Side-chain recognition between a minibinder and a DUF7793 protein

The target is a DUF7793 domain-containing protein from Adhaeribacter.

Target sequence: MAVIYFQNNYLTLYHHAAESLGHPVWTGFASGDEHRNSVLECVKLIQEEKPQLWLTDNRKMKAVRKADQDWFTQEIIPIMAASYLRKFAVLISEDIFNQMAVENIYQQTTKINNFEMKFFDNEALALAWLKQAAI

Starting minibinder sequence: NPLTKEEAKIKYKILLEGLVKLFKKMEKLGEEHKKDPEDKKVIRALESSNVSLDSALGFAEMYWKIINQ

The predicted pose of the binder on its target:
């Protein structure tokens, strides 16, 4: 059963303990502290509960300010790369500018991630992929 | 940079198509803003659209450089 680990106006963060799954659902536009504090709650879940699987639902997420993208790449990606995460699924945003931001972060960080990362436009396919063994 | 010239061309085309839609959205938001200048939802949507435009300009420059190197 999923439990709401954290919620604000921009993020509902579920934890599925039985599946070792962190599951943020993003909505709308946030920037600066609004965005960064929400991301830090995801980091808190990663560090405390040590999930192996991640499903970020960006479908309703709007564009992310460039400075916040850079912050994520510089400050957050190294934490995630050192975590227990093994598979990271992205549900692609309806917002093309969010899509491009996330793809750019992936392209810039693919060499340092210790988890597989994959993009989906279908939630059932993302969940099926997450259930397959890593490697 | 891991993008090939061919990939950058595809992304550049998608970006331009997205910009057309963004400008149409911003025009509509501008009209709504004139009708009700204090509507916080419209103000927030304009702010989000400006972030989108700024991002799009950065990606356009990046893809253009890859295409033309």
């Amino acid at each position: 059963m999923a439990v709401i680990y954290f919620q604000n106006n921009y993020l509902t963060l579920y934890h599925h303990a039985a599946e070792s799954l962190g599951h943020p659902v993003w909505t709308g536009f946030a920037s600066g502290d609004e965005h960064r504090n929400s991301v830090l709650e995801c980091v808190k879940l990663i560090q405390e509960e040590k999930p192996q699987l991640w499903l970020t639902d960006n479908r309703k997420m709007k564009a992310v300010r460039k400075a916040d993208q850079d912050w994520f790449t510089q400050e957050i990606i190294p934490i995630m790369a050192a975590s227990y995460l093994r598979k990271f699924a992205v549900l692609i945003s309806e917002d093309i500018f969010n899509q491009m931001a996330v793809e750019n972060i992936y392209q810039q960080t693919t060499k340092i991630n210790n988890f597989e990362m994959k993009f989906f436009d279908n939630e059932a396919l993302a969940l099926a992929w997450l259930k397959q063994a890593a490697i | 940079n891991p993008l090939t010239k061919e990939e950058a061309k595809i992304k550049y085309k998608i970006l331009l198509e997205g910009l057309v839609k963004l400008f149409k959205k911003m025009e509509k938001l501008g009209e709504e803003h004139k009708k009700d200048p204090e509507d916080k939802k419209v103000i927030r949507a304009l702010e989000s659209s400006n972030v989108s435009l700024d991002s799009a300009l950065g990606f356009a420059e990046m893809y253009w450089k890859i295409i033309n190197q």

Every structure and binding outcome described here is a computational prediction, and none has been measured.

1. The S55W substitution replaces a serine in the binder's second helix that hydrogen-bonds to target Q69. Versus the starting design, the variant is predicted to bind better. The tryptophan lies against target K66, Q69 and A101 and hydrogen-bonds to the backbone of V64, while binder E47 and V51 gain packing against target R65 and V64, respectively. A large, mostly nonpolar side chain probably covers surface that serine leaves open. S55W becomes the current lead.

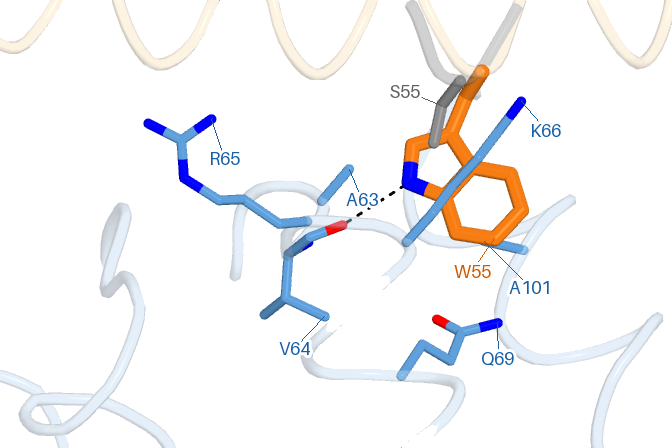
S55W among target residues V64, K66, Q69 and A101, with the old side chain in gray, the new one in orange and the target's residues in blue. Throughout, dashed lines are the polar contacts of just the one model drawn; the text goes by what most predictions agree on, which may be fewer bonds.

2. G18A adds a methyl group in the binder's first helix, where glycine only grazes target I96 and F97. Introduced into the current lead, the substitution is predicted to preserve binding. The alanine rests on F97, but binder L15 loses its contact with that ring and binder E47 stops packing against target R65. The gain and losses may cancel, and G18 stays.

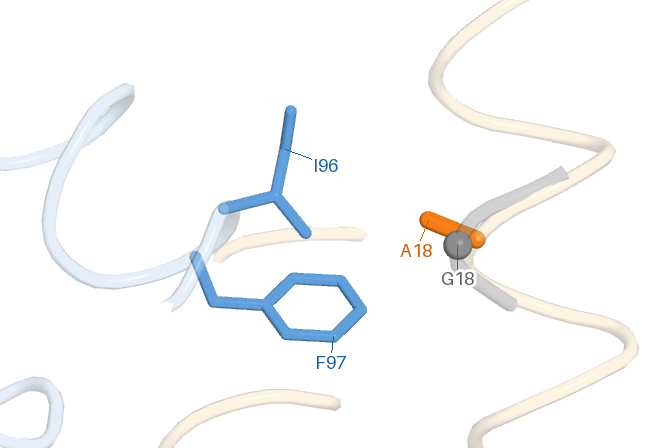
G18A beside target I96 and F97.

3. F59M replaces a second-helix phenylalanine that lies across target M100, A101 and N104. Predicted binding by the variant trails that of the current lead by a wide margin. Methionine keeps the contact with M100 but loses A101 and N104. Although it is also hydrophobic, its narrow, flexible chain seems a poor stand-in for a broad, rigid ring on this stretch of target helix. F59 is retained.

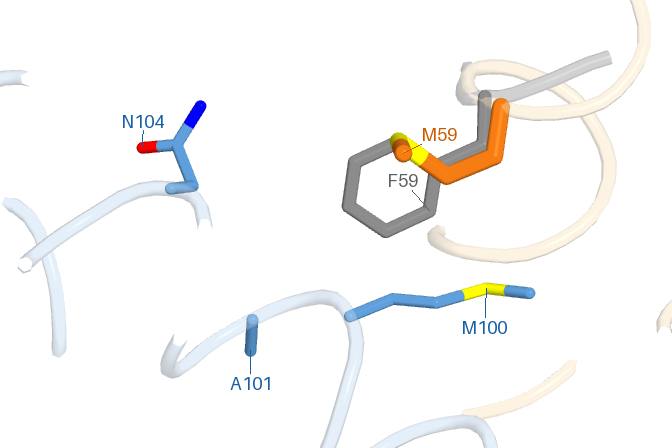
F59M with target M100, A101 and N104.

4. W55Q exchanges the binder tryptophan, which contacts target K66, Q69 and A101 and hydrogen-bonds to the V64 backbone, for glutamine. With the current lead as reference, the computed result is far worse. Glutamine keeps the backbone hydrogen bond but none of the packing, and the contacts of binder E47 and V51 gained with S55W recede. The hydrogen bond alone is apparently insufficient, which points to nonpolar contact as the tryptophan's main contribution. W55 stays.

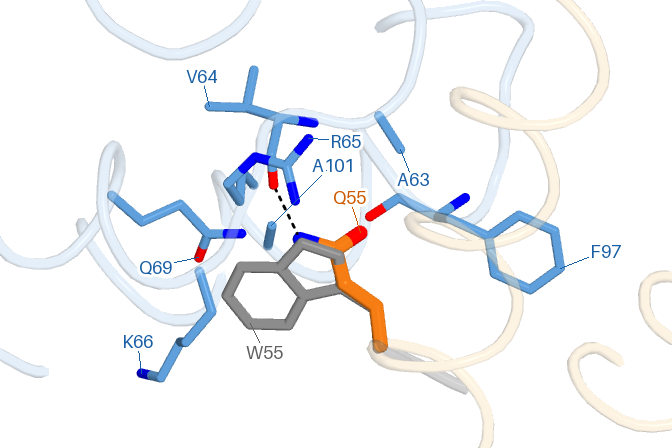
W55Q near target V64, K66, Q69 and A101.

5. W55L puts leucine in place of the same tryptophan, with its bond to the target V64 backbone and its contacts with K66, Q69 and A101. The variant's predicted affinity increases over that of the current lead. Leucine packs only against K66, presumably along the hydrocarbon part of the lysine. Binder Y63 settles against target M100, while binder E47 and V51 lose packing with target R65 and A63, respectively. The sparser contacts do not readily explain the gain, though a compact hydrophobic group may let the helix seat more comfortably. The L55 variant becomes the current lead.

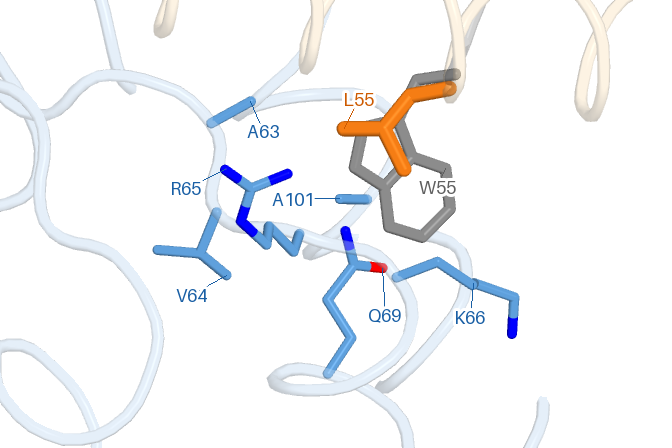
W55L near target V64, K66, Q69 and A101.

6. L15I alters a leucine in the binder's first helix that touches target F97 and M100. Versus the current lead, the variant is predicted to bind worse. Isoleucine holds on to M100 but not F97, and binder L22 and Y63 lose their respective contacts with F97 and M100. Moving the branch closer to the backbone probably changes the fit enough to disturb the surrounding hydrophobic cluster. L15 is retained.

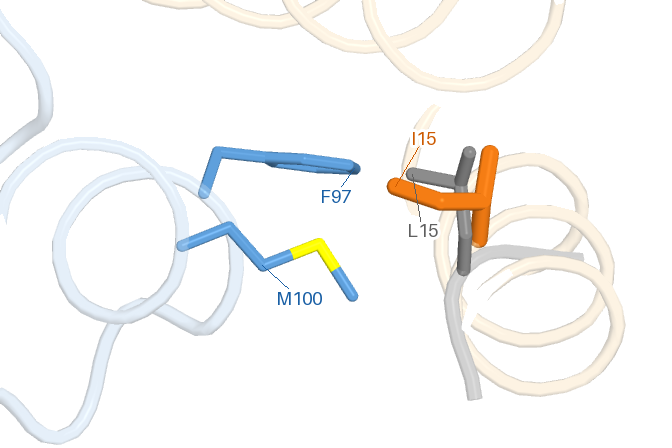
L15I against target F97 and M100.

7. F59L places a branched aliphatic side chain where the binder's phenylalanine spans target M100, A101 and N104. In the current lead, this substitution is predicted to loosen binding. Leucine only brushes those residues. Together with the methionine result, this suggests that the site needs the reach and flat face of the ring as well as its hydrophobicity. F59 stays.

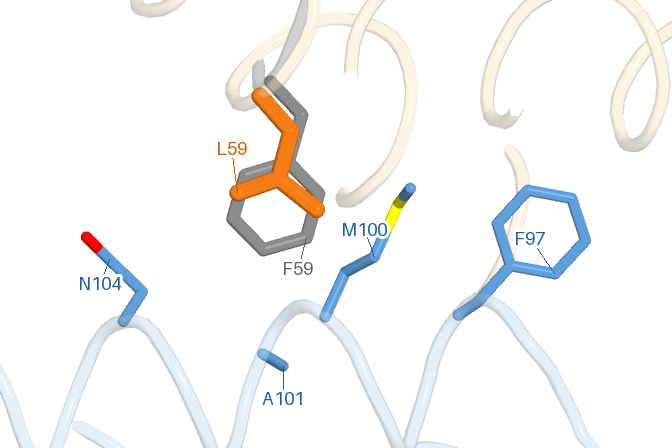
F59L with target F97, M100, A101 and N104.

8. A56Q lengthens a second-helix alanine that sits against target F97. Predicted binding by the variant falls far behind that of the current lead. The modelled complex has no reliable arrangement, so the glutamine's contacts cannot be described. A plausible explanation is that the space beside F97 fits a methyl group and cannot take a longer, polar side chain. A56 is kept.

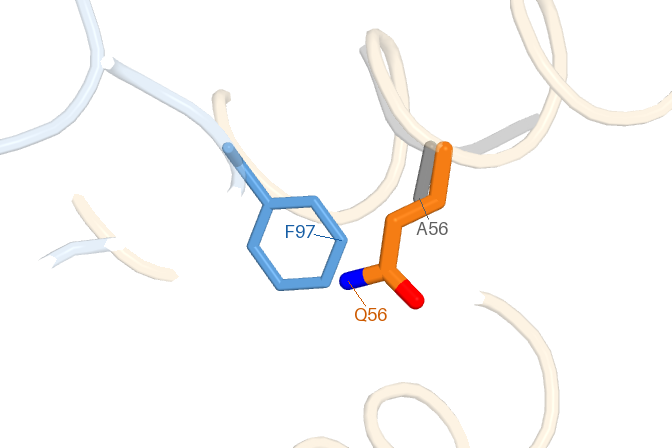
A56Q beside target F97.

9. K11P replaces a lysine in the binder's first helix that forms a salt bridge with target E103. Set against the current lead, the variant fares worse in the prediction. Proline makes only a glancing contact with target M100, and binder Y63 slips off that methionine. Loss of the charge pair is a likely cause, and proline may also strain the helix because it lacks a backbone amide hydrogen. K11 stays.

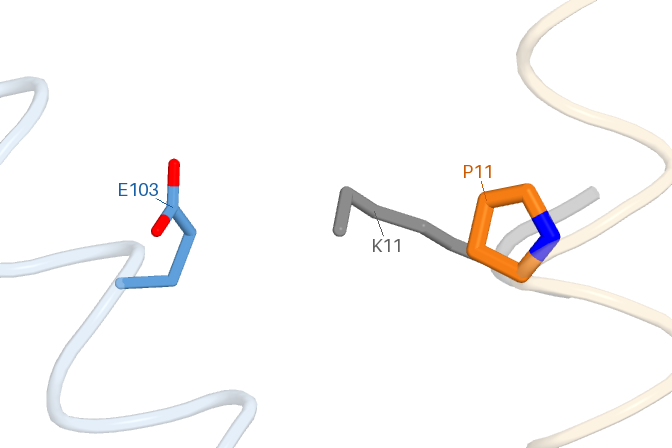
K11P opposite target E103.

10. N1A changes the binder's N-terminal asparagine, which lies in a loop and has only faint contact with target Q107 and T110. The variant's predicted affinity remains about that of the current lead. The alanine forms a backbone hydrogen bond to Q107, but a bond at a presumably mobile chain end may be worth little. The substitution is not carried forward.

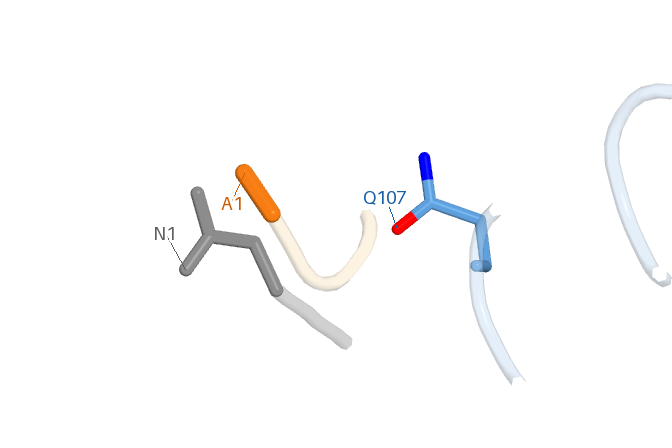
N1A near target Q107.

11. L55A trims the binder leucine that rests against target K66 to a methyl group. Versus the current lead, the variant is predicted to bind far worse. Alanine has no persistent contact with the target. Elsewhere, binder R44 gains a hydrogen bond to target Y10 and binder V51 gains contact with target A63, without making up the loss. Across serine, tryptophan, glutamine, leucine and alanine, the simplest inference is that position 55 needs a nonpolar side chain long enough to reach K66. L55 is retained.

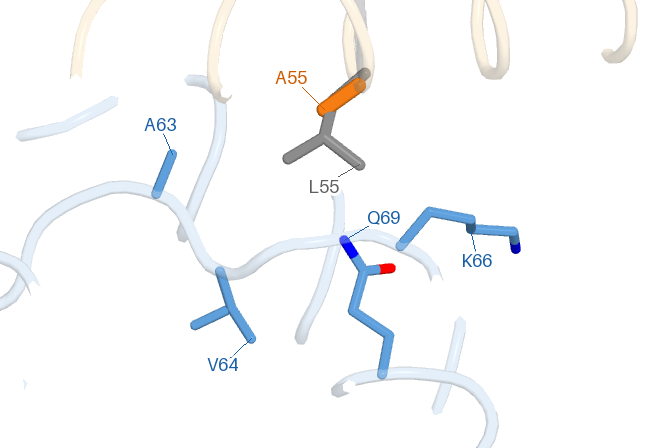
L55A near target A63, V64, K66 and Q69.

12. M62S replaces a second-helix methionine that just skims target N104. Built into the current lead, the substitution is predicted to leave binding about the same. Serine makes no lasting contact with the target, and neighboring binder Y63 loses its packing against target M100. Position 62 appears peripheral, and the Y63 contact can evidently lapse in a model without a clear penalty. M62 stays.

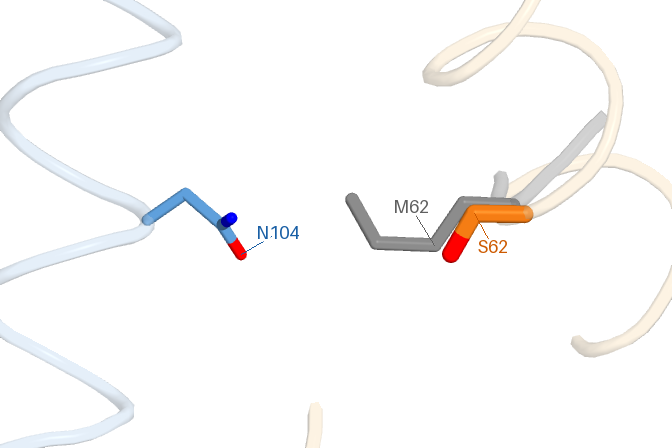
M62S near target N104.

13. S48G removes the side chain of a second-helix serine that lies against F29, in a target loop. Predicted binding by the variant is much weaker than that of the current lead. Glycine scarcely reaches F29, and binder V51 loses contact with target V64, although binder R44 gains a hydrogen bond to target Y10. The substitution probably leaves a gap beside the ring, and glycine's flexibility may also destabilize the helix. S48 is kept.

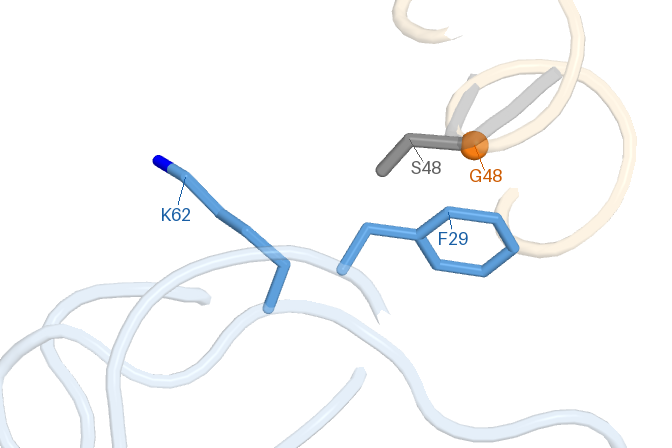
S48G with target F29 and K62.

14. E47W replaces a second-helix glutamate that contacts target F29 and forms a salt bridge with target R65. With the current lead as reference, the computed result is roughly equivalent. Tryptophan still lies against F29, but the salt bridge is gone and binder R44 no longer packs against that ring. Aromatic contact may offset these losses, or the charge pair may contribute little to begin with. E47 stays.

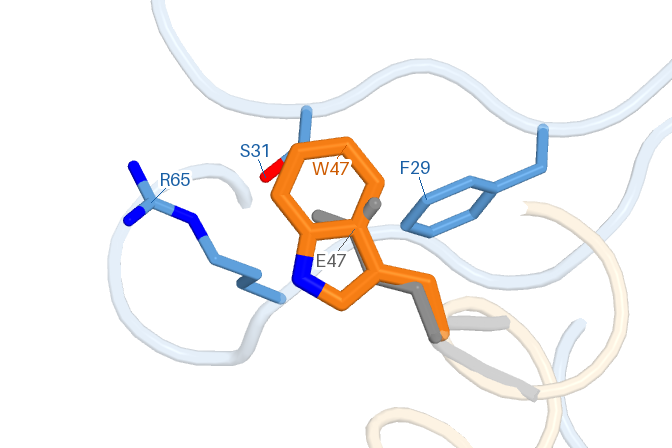
E47W among target F29, S31 and R65.

15. S52K puts a long, positively charged side chain in place of a second-helix serine that touches target F97. The variant's predicted affinity decreases relative to the current lead. Lysine keeps the F97 contact and forms a salt bridge with target D95, but it also comes close to target K62. Repulsion between the lysines, perhaps with crowding, seems to outweigh the new charge pair. S52 is retained.

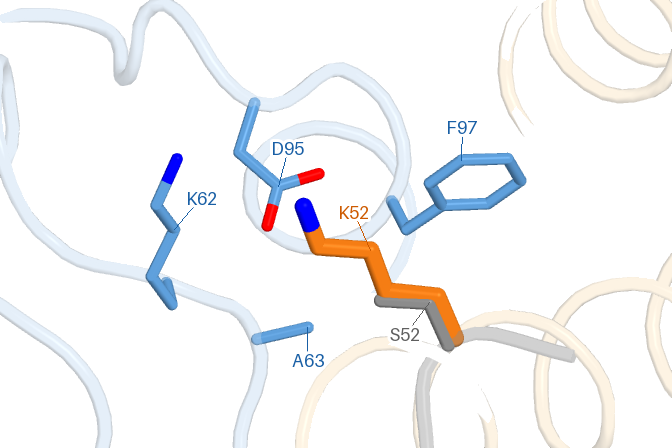
S52K among target K62, D95 and F97.

16. Y63V replaces the second-helix tyrosine that lies against target M100. Versus the current lead, the variant is predicted to bind far worse. Valine makes no sustained contact with the target, and in the binder's first helix I14 loses target M100 and L15 loses target F97. Since the tyrosine's own contact lapses with little effect in M62S, the large penalty here suggests that its ring also helps position the first helix. Y63 stays.

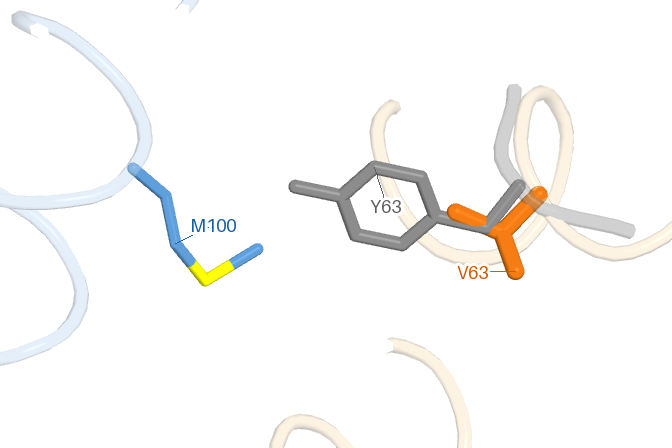
Y63V beside target M100.

17. K11V puts valine in place of the binder lysine that pairs with target E103. Introduced into the current lead, the substitution is predicted to weaken binding. Valine has only marginal contact with target M100, and binder I14 loses its packing there. Proline and valine both forfeit the salt bridge, making it the likeliest common cause, although neither residue favors a helix as lysine does. K11 is kept.

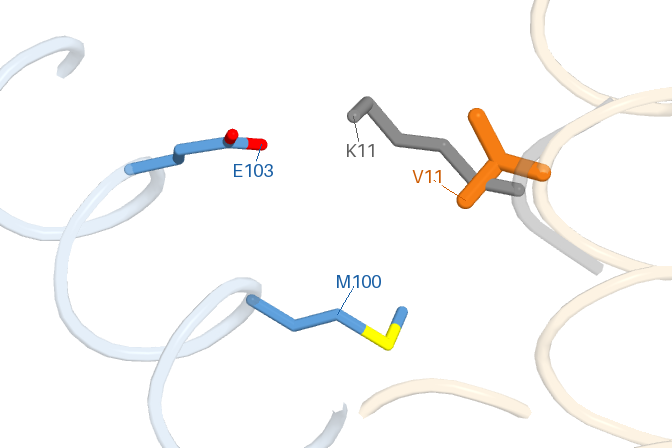
K11V near target M100 and E103.

The best design overall is the variant from paragraph 5, which differs from the start only by S55L, reached by way of tryptophan. It is predicted to bind far better than the starting design, and its interface is modelled with confidence.

Final minibinder sequence: NPLTKEEAKIKYKILLEGLVKLFKKMEKLGEEHKKDPEDKKVIRALESSNVSLDLALGFAEMYWKIINQ

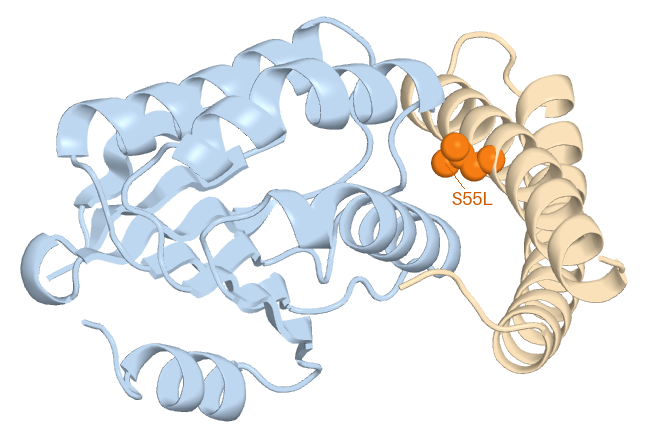
The whole final complex, with the target in pale blue, the binder in pale orange and the changed side chain, L55, as orange spheres.

The predictions favor a binder that closely fits the hydrophobic patch around target F97 and M100. Binder L15, F59 and Y63 appear central, with I14 and L22 adding contacts. Leucine is preferred to isoleucine at 15, and the aromatic rings at 59 and 63 to the aliphatic replacements tried. Binder position 55 is best served by a medium-sized hydrophobic side chain that reaches target K66, with leucine ahead of tryptophan and the short or polar alternatives behind both.

Close to the target's aromatic rings, the predictions favor small side chains on the binder: serine at 48 against F29, and serine at 52 and alanine at 56 against F97. They also favor a positive charge at binder position 11, opposite target E103. Binder R44 pairs with target E34 and binder V51 lies against target F29, V64 and R65, but neither is tested by substitution. Binder positions 1, 18, 47 and 62 tolerate the one change tried at each.

The changes the predictions disfavor are glycine at 48, a long polar side chain at 56, lysine at 52 near the target's own K62, and loss of the lysine at 11. On this surface, a new hydrogen bond or salt bridge does not by itself improve predicted binding, and the shape of the nonpolar contact appears to matter more.